Q: Which surface of the target does this binder cover? The target is thioredoxin from a Berkelbacteria bacterium, and the binder is an antibody Fv, a heavy and a light variable domain. These are the starting sequences.
Target, thioredoxin: MSHVTSVTDAEFSTKVLEASKTKPVVVDFWAEWCGPCVAMAPTLEAVSAQFSDQVSFYKHNVDEQPLSPQQYSVMSIPTLIFFKNGLPASQLVGLVEKETLIKQVEQLIG
Starting binder, H: then L: VH: EVQLVESGGGLVKPGGSLRLSCAASGYIDPTAPVHWVRQAPGKGLEWIGYIRQDGGLLHYNEKFKTRFTISVDKAKNSAYLQMNSLRAEDTAVYYCTRARKGKLHSAYWGQGTLVTVSS VL: DIQMTQSPSSLSASVGDRVTITCRASEDILGFLAWYQQKPGKVPKLLIYDADTLETGVPSRFSGTGSGTDYTLTISSLQPEDVATYFCQQVFDPPLTFGQGTKLEIK

A: It covers the face around thioredoxin's well-known Trp-Cys-Gly-Pro-Cys active-site motif. The middle of that patch is Trp33, Gly35 and Pro36, with Val38 and Ala39 on the helix that follows. To one side lie the acidic residues Glu32, Asp63 and Glu64, and to another a loop running from Val74 to Ile77. Binder residues carry the prefix H: or L: and are numbered straight along each chain; residues without a prefix belong to the target. Both the structures and the effect of every sequence change are computed, read from a structure prediction model's score for the interface, and nothing here is a laboratory measurement.

Q: How does the starting design hold that surface?

A: In the model, the light chain sits over the motif and its helix. L:Phe32 rests against Gly35 and Val38, L:Phe92 against Gly35 and Ala39 with a backbone-to-backbone hydrogen bond to Gly35, L:Leu30 against Ala39, and L:Asp93 against Pro36. The heavy chain takes the rest. H:Tyr50, H:Leu57 and H:Leu104 all touch Trp33, and H:Leu57 also reaches Met75, Ser76 and Ile77. H:Arg52 forms a salt bridge with Asp63 and its side chain hydrogen-bonds to the backbone of Val62. H:Thr31 touches Asp63, H:His59 touches Ser76, and the backbone of H:Leu58 hydrogen-bonds to that of Met75. This design is the first reference.

Q: Trial 1 puts lysine in place of H:Arg100, in the third heavy-chain loop. What does the swap do?

A: The modelled interaction stays about the same, so the reference keeps H:Arg100. Neither side chain has a steady contact with the target. Both are long and positively charged, so a small effect is plausible.

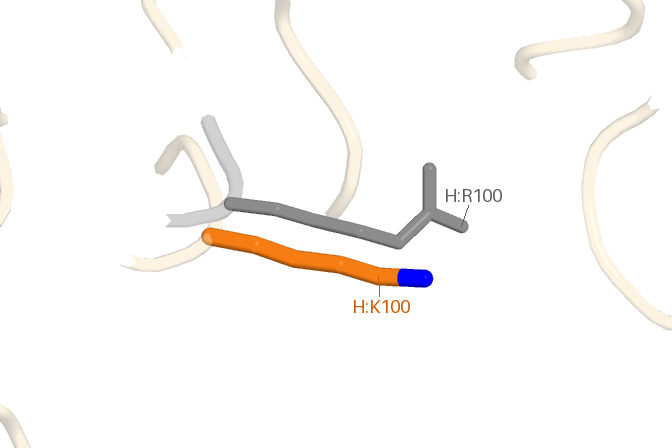
Lysine (orange) in place of H:Arg100 (gray), with no target residue close enough to be drawn in blue. The close-ups each come from a single predicted structure, whose polar contacts are dashed; only those that persist from model to model count as bonds in the text.

Q: Trial 2 stays in that loop, with lysine in place of H:Gly102. Glycine has no side chain there and only grazes Trp33. What changes?

A: The modelled interaction gets stronger, and H:Lys102 joins the reference. The new side chain lies against Glu32 and forms salt bridges with both Glu32 and Glu64. The likely reason is charge: a positive group now faces an acidic part of the target that glycine could not engage.

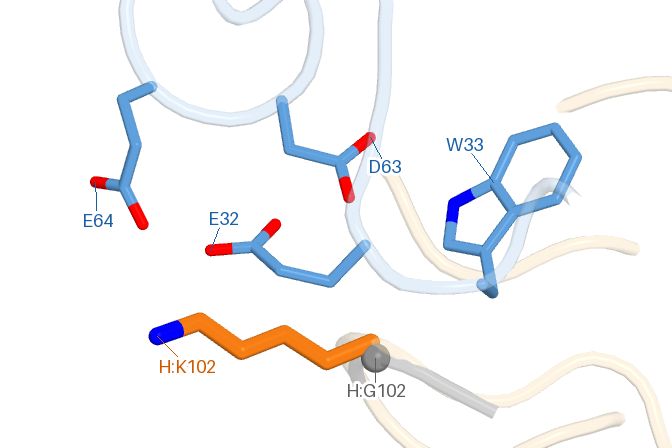
Lysine in place of H:Gly102, shown with target residues Glu32, Trp33, Asp63 and Glu64.

Q: Trial 3 moves to the second heavy-chain loop, with valine in place of H:Leu57, the residue that spans Trp33, Met75, Ser76 and Ile77. How does it fare?

A: It weakens the modelled interaction, so H:Leu57 stays. Valine still touches Trp33 but loses Met75, Ser76 and Ile77, and the neighbouring backbone hydrogen bond from H:Leu58 to Met75 disappears too. Valine is probably too short to span this stretch of the target.

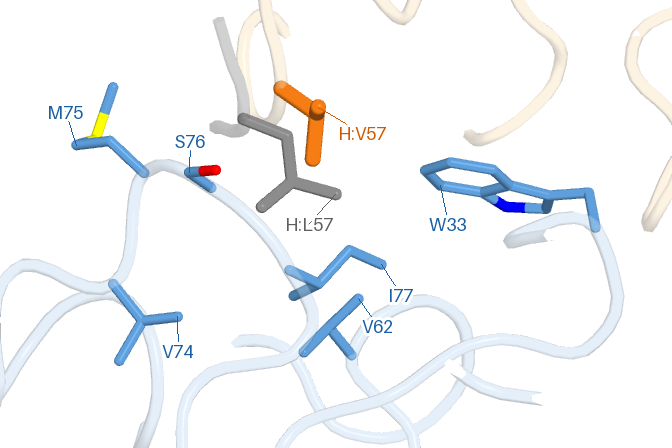
Valine in place of H:Leu57, shown with Trp33, Val62, Val74, Met75, Ser76 and Ile77 of the target.

Q: Trial 4 turns to the light chain's first loop: isoleucine in place of L:Phe32. In the current reference that phenylalanine touches Trp33, Gly35 and Val38. What happens?

A: The modelled interaction becomes far weaker, and L:Phe32 is kept. With isoleucine the model no longer settles on how the two proteins fit together, so there are no new contacts to interpret. Isoleucine is also hydrophobic, which suggests that greasiness alone does not replace the aromatic ring.

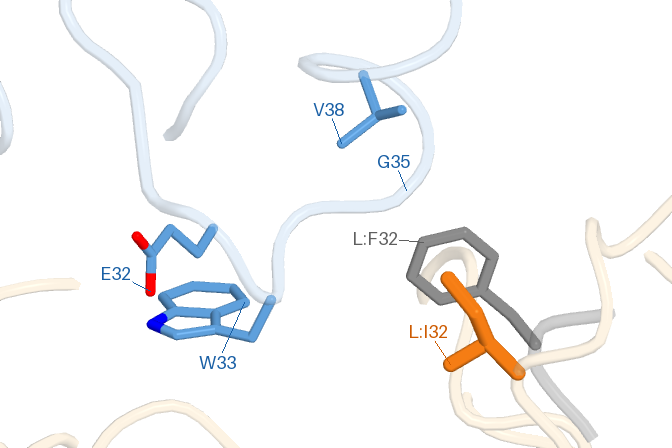
Isoleucine in place of L:Phe32, shown with Glu32, Trp33, Gly35 and Val38 of the target.

Q: Trial 5 tries tyrosine in place of H:Leu104, which sits against Trp33. Does an aromatic side chain suit that spot?

A: Not according to the prediction: the modelled interaction gets weaker, and leucine remains in the reference. Tyrosine touches Trp33 just as leucine does, so the contacts do not explain the drop. Tyrosine's extra bulk or its polar hydroxyl may fit less well here, but that is only a guess.

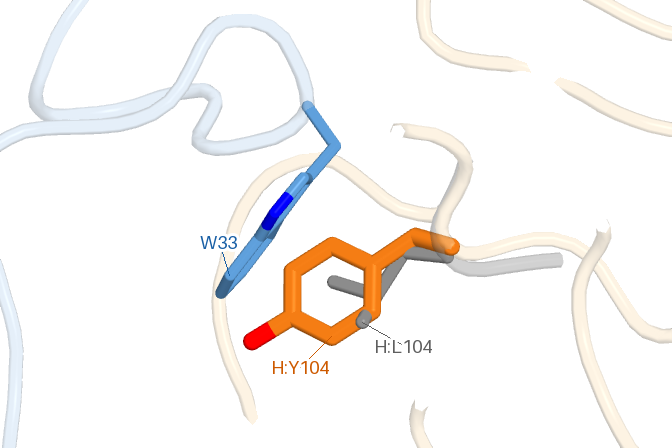
Tyrosine in place of H:Leu104, shown with the target's Trp33.

Q: Trial 6 is tyrosine in place of L:Asp93, in the third light-chain loop, where the aspartate lies against Pro36. What is the result?

A: A weaker modelled interaction, so L:Asp93 stays. Tyrosine keeps the contact with Pro36, while on the heavy chain the H:Leu58 backbone hydrogen bond to Met75 is lost. Why a light-chain swap should go with that loss is not clear from the contacts. The swap removes a charge and adds bulk, and either could matter.

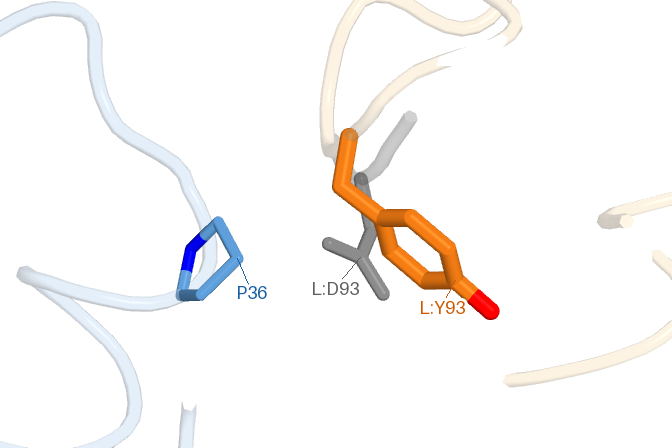
Tyrosine in place of L:Asp93, shown with the target's Pro36.

Q: Trial 7 returns to the second heavy-chain loop, with phenylalanine in place of H:Gly56. The glycine has no steady contact with the target. What does a large side chain do there?

A: It makes the modelled interaction stronger, and H:Phe56 enters the reference beside H:Lys102. The ring settles against Pro69 and Val74, which probably adds hydrophobic contact where glycine offered none. The H:Leu58 backbone hydrogen bond to Met75 is absent here as well, yet the prediction still improves, so that bond does not seem essential.

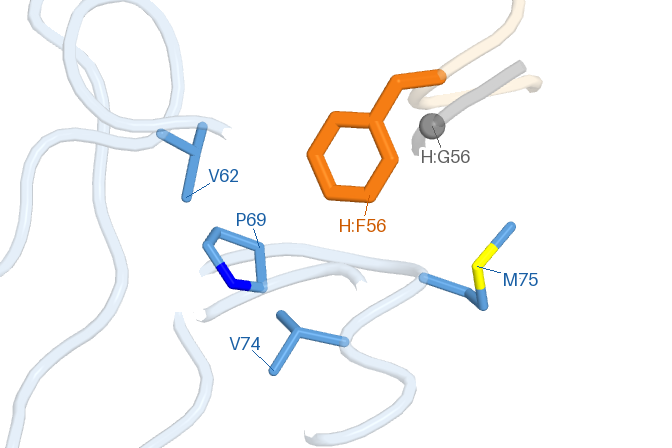
Phenylalanine in place of H:Gly56, shown with Val62, Pro69, Val74 and Met75 of the target.

Q: Trial 8 is leucine in place of H:Tyr50, another residue that touches Trp33. Is that contact important?

A: Apparently not very: the modelled interaction is about unchanged, and the reference keeps the tyrosine. Leucine makes no steady contact with the target, so the touch on Trp33 is lost at little predicted cost. Other binder residues also cover Trp33, which may be why.

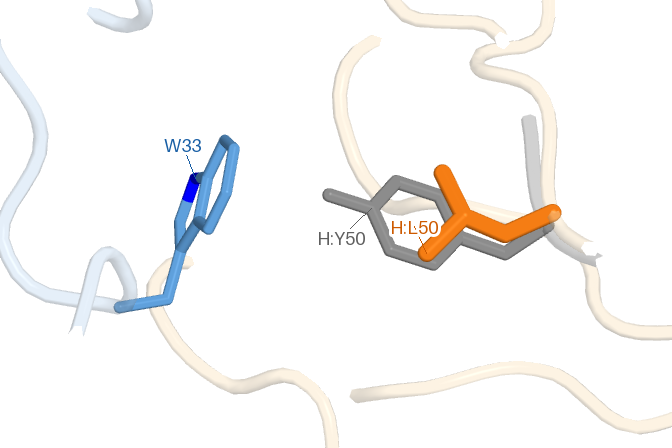
Leucine in place of H:Tyr50, shown with the target's Trp33.

Q: Trial 9 goes back to L:Phe32, this time with leucine in its place. Does a differently shaped aliphatic side chain do the job against Gly35 and Val38?

A: No, the modelled interaction is again far weaker, and L:Phe32 remains. As with isoleucine, the model finds no arrangement of the two proteins that it trusts. Two hydrophobic side chains without a ring have now failed here in the prediction, which fits the idea that the ring itself matters.

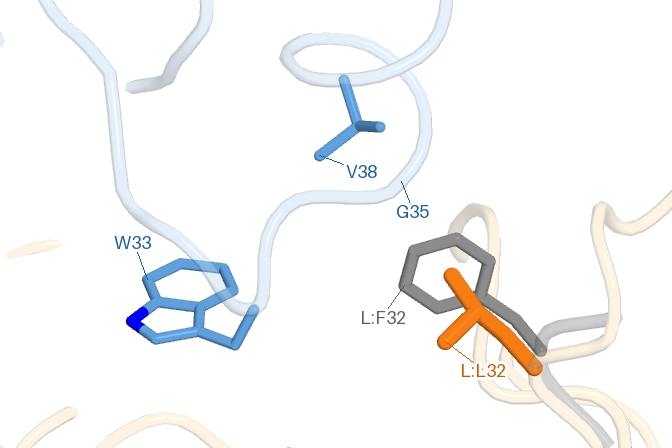
Leucine in place of L:Phe32, shown with Trp33, Gly35 and Val38 of the target.

Q: Trial 10 tests the other light-chain phenylalanine, with tryptophan in place of L:Phe92. The phenylalanine touches Gly35, Pro36 and Ala39, and its backbone hydrogen-bonds to Gly35. Is a larger ring tolerated?

A: The prediction says no. The modelled interaction becomes far weaker, the pose is no longer dependable, and L:Phe92 stays. Tryptophan is aromatic too, so size is the likelier problem: there may be no room for the larger ring.

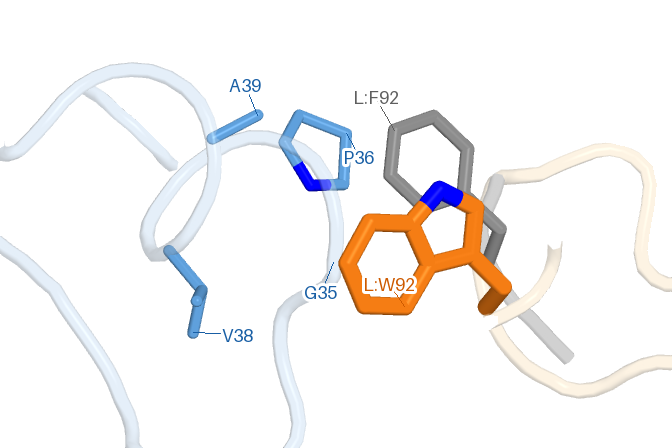
Tryptophan in place of L:Phe92, shown with Gly35, Pro36, Val38 and Ala39 of the target.

Q: Trial 11 makes two swaps together: leucine in place of H:Thr31, which touches Asp63, and phenylalanine in place of H:Leu57, which touches Trp33, Ser76 and Ile77. What does the pair do?

A: Together they strengthen the modelled interaction, and both H:Leu31 and H:Phe57 are carried forward. H:Leu31 still touches Asp63, as threonine did. H:Phe57 covers more ground, reaching Trp33, Val62, Met75, Ser76 and Ile77, while H:Tyr50 loses its contact with Trp33. The larger ring may well help, but this trial alone cannot divide the credit between the two swaps.

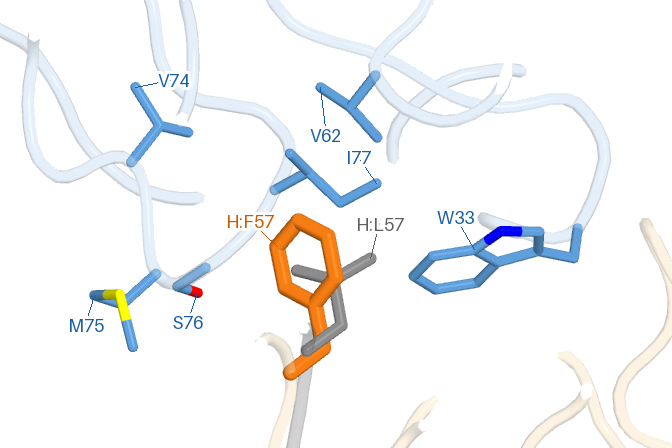
Phenylalanine in place of H:Leu57, from the trial that also puts leucine in place of H:Thr31, shown with Trp33, Val62, Val74, Met75, Ser76 and Ile77 of the target.

Q: Trial 12 is arginine in place of H:Lys103, which only grazes Trp33. Does it make a difference?

A: Hardly any: the modelled interaction holds level, and H:Lys103 stays. Arginine grazes Trp33 in the same slight way. One positive side chain replaces another at the margin of the interface, so a flat result is unsurprising.

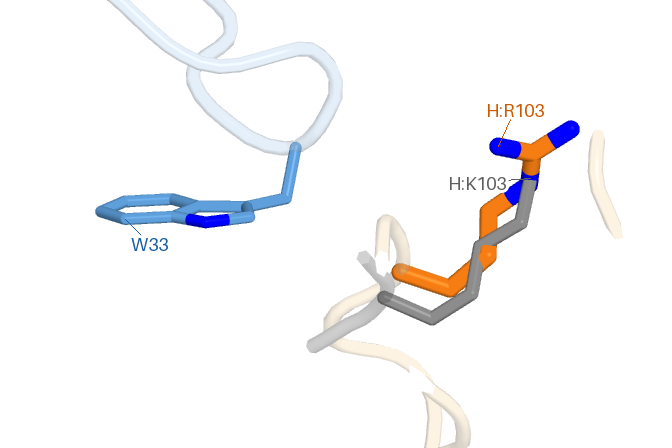
Arginine in place of H:Lys103, shown with the target's Trp33.

Q: Trial 13 returns to L:Phe92 with a much smaller, polar side chain, serine. How does that compare with the reference?

A: The modelled interaction is far weaker, and the phenylalanine is retained. Once more the model cannot place the binder with confidence. Serine is probably too small and too polar to replace the ring against Gly35, Pro36 and Ala39.

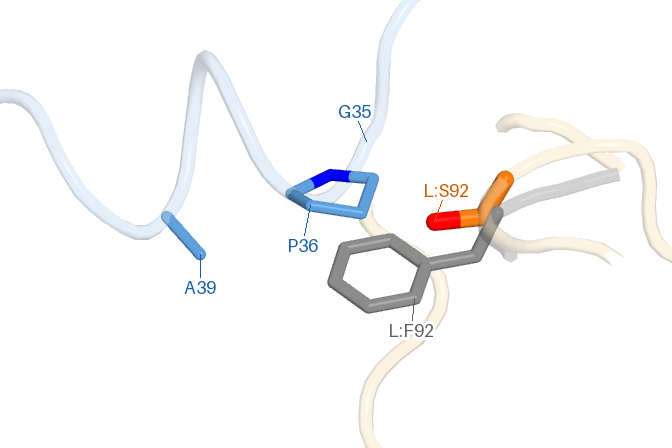
Serine in place of L:Phe92, shown with Gly35, Pro36 and Ala39 of the target.

Q: Trial 14 puts methionine in place of H:Pro33, in the first heavy-chain loop. The proline has no steady contact with the target. What does methionine do?

A: The modelled interaction gets stronger, and H:Met33 joins the reference. Methionine now rests against Trp33. Its longer hydrophobic side chain probably reaches the tryptophan where proline does not.

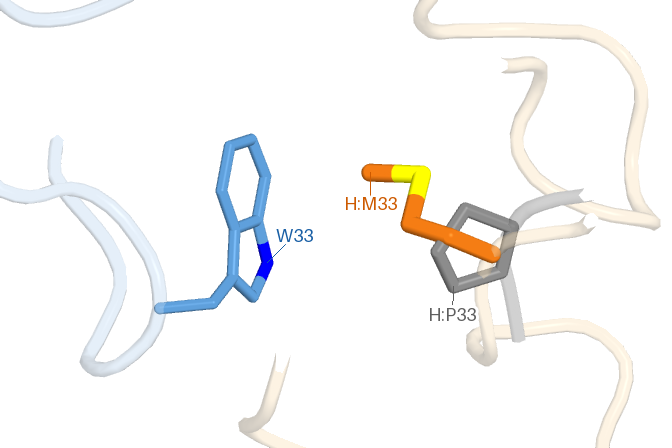
Methionine in place of H:Pro33, shown with the target's Trp33.

Q: Trial 15 tries leucine in place of L:Phe92, hydrophobic like the original but without a ring. Is that enough?

A: It is not, by the prediction: the modelled interaction turns far weaker, and L:Phe92 stays. Leucine keeps only a contact with Gly35, losing Pro36, Ala39 and the backbone hydrogen bond to Gly35. A non-aromatic side chain seems unable to fill this site.

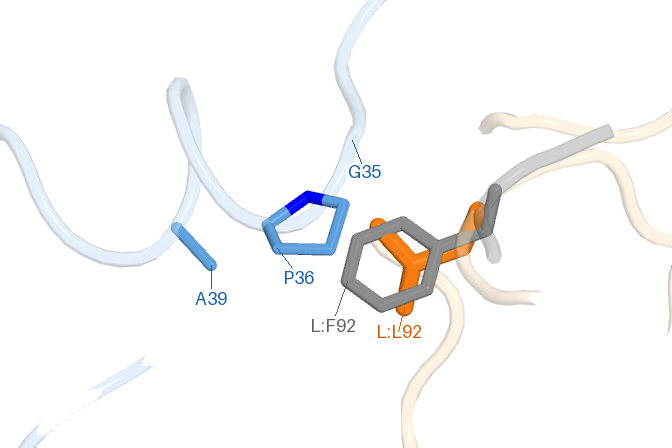
Leucine in place of L:Phe92, shown with Gly35, Pro36 and Ala39 of the target.

Q: Trial 16 puts leucine back in place of H:Phe57, leaving H:Leu31 and the rest of the reference as they are. What does that show?

A: The modelled interaction gets weaker, so H:Phe57 stays. Leucine touches only Trp33, giving up Val62, Met75, Ser76 and Ile77. This isolates one half of the earlier pair and suggests that the larger phenylalanine does contribute. It leaves the effect of H:Leu31 untested on its own.

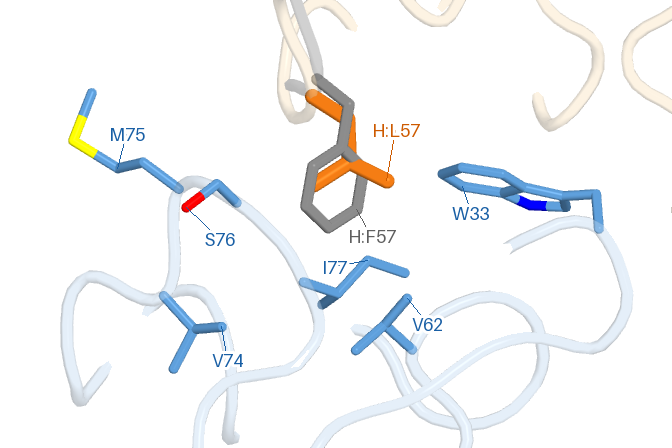
Leucine in place of H:Phe57, shown with Trp33, Val62, Val74, Met75, Ser76 and Ile77 of the target.

Q: Trial 17 is arginine in place of H:Tyr50, which by now only grazes Trp33. Does a charged side chain alter the picture?

A: Overall, no: the modelled interaction is much the same, and the tyrosine is kept. Arginine rests against Trp33 and H:Phe57 gains Val74, but H:Phe56 loses Pro69 and Val74. These gains and losses may roughly cancel.

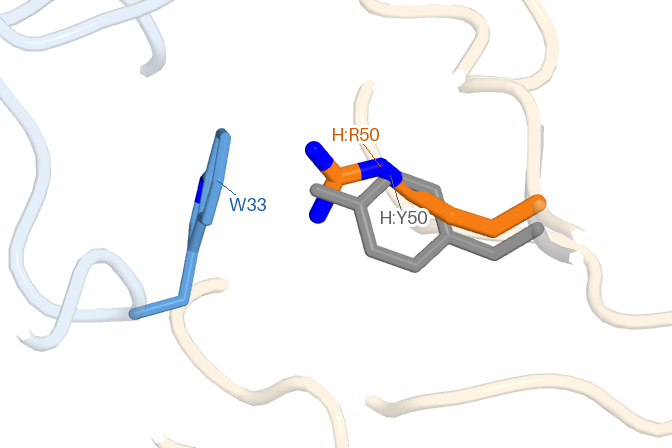
Arginine in place of H:Tyr50, shown with the target's Trp33.

Q: Trial 18 puts histidine in place of L:Phe32. Histidine does have a ring, though a smaller and more polar one. Can it stand in against Gly35 and Val38?

A: It cannot, in the model: the interaction is far weaker, and L:Phe32 remains. Histidine keeps Gly35 but loses Val38. Heavy-chain contacts fall away as well, namely H:Phe56 with Met75, H:Phe57 with Ser76, and the salt bridge from H:Lys102 to Glu64. A ring alone seems insufficient; it probably needs to be hydrophobic too.

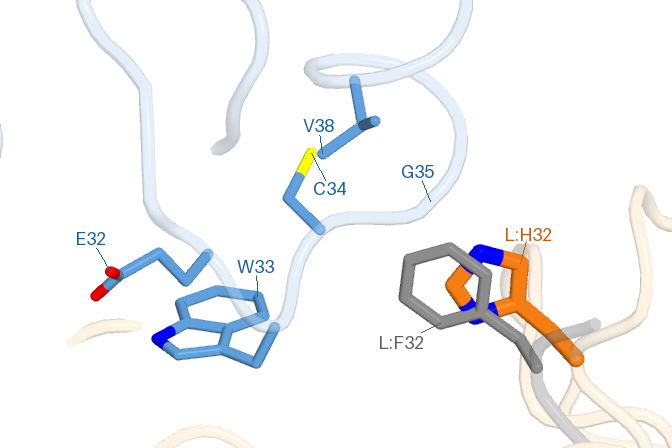
Histidine in place of L:Phe32, shown with Glu32, Trp33, Cys34, Gly35 and Val38 of the target.

Q: Which design is the best once the trials are over?

A: It is the reference that comes out of trial 14, the starting design with H:Leu31, H:Met33, H:Phe56, H:Phe57 and H:Lys102. Its modelled interaction is far stronger than the starting design's, and the model is confident of the predicted interface. Whether it binds in reality is unknown.
Final binder, H: then L: VH: EVQLVESGGGLVKPGGSLRLSCAASGYIDPLAMVHWVRQAPGKGLEWIGYIRQDGFFLHYNEKFKTRFTISVDKAKNSAYLQMNSLRAEDTAVYYCTRARKKKLHSAYWGQGTLVTVSS VL: DIQMTQSPSSLSASVGDRVTITCRASEDILGFLAWYQQKPGKVPKLLIYDADTLETGVPSRFSGTGSGTDYTLTISSLQPEDVATYFCQQVFDPPLTFGQGTKLEIK

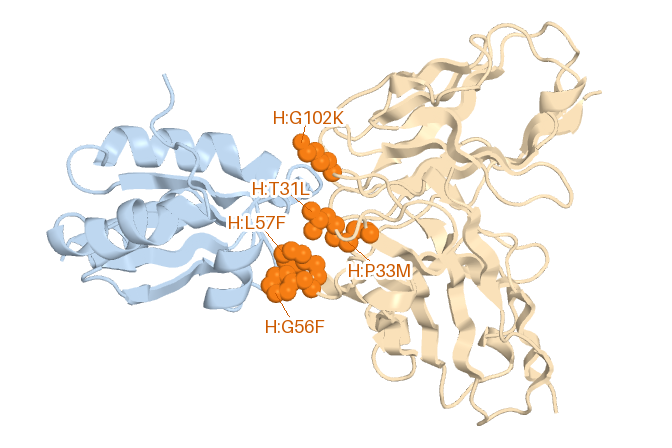
The whole final complex, with the target in pale blue, the binder in pale orange, and the side chains that differ from the start as orange spheres.

Q: What, then, does this target want from a binder?

A: The predictions favor an aromatic, hydrophobic anchor from the light chain over the active-site motif. L:Phe32, against Gly35 and Val38, does not tolerate isoleucine, leucine or histidine. L:Phe92, against Gly35, Pro36 and Ala39, does not tolerate tryptophan, serine or leucine. Phenylalanine is the only residue that holds at either position among those tried, so both are best left alone.

On the heavy chain, the predictions favor broad hydrophobic cover. At H:57, phenylalanine does better than leucine, and leucine better than valine, in keeping with the reach needed from Trp33 to Ile77. Phenylalanine at H:56 adds contact around Pro69 and Val74, and methionine at H:33 adds contact with Trp33. More bulk is not always better, though: tyrosine weakens the prediction at both H:104, where leucine is preferred, and L:93, where aspartate is.

The acidic side of the patch calls for positive charge. Lysine at H:102 pairs with Glu32 and Glu64, and H:Arg52, never varied here, pairs with Asp63. Positive charge matters less where it has no firm partner, since exchanging lysine and arginine at H:100 or H:103 changes little. H:50 is similarly forgiving, with tyrosine, leucine and arginine all about equal.

Leucine at H:31 remains an open question, because it arrives together with H:Phe57 and is never tested alone. The approach the predictions favor is to protect the two light-chain phenylalanines, extend hydrophobic contact along the loop from Val74 to Ile77, and place a positive side chain where it can meet the glutamates.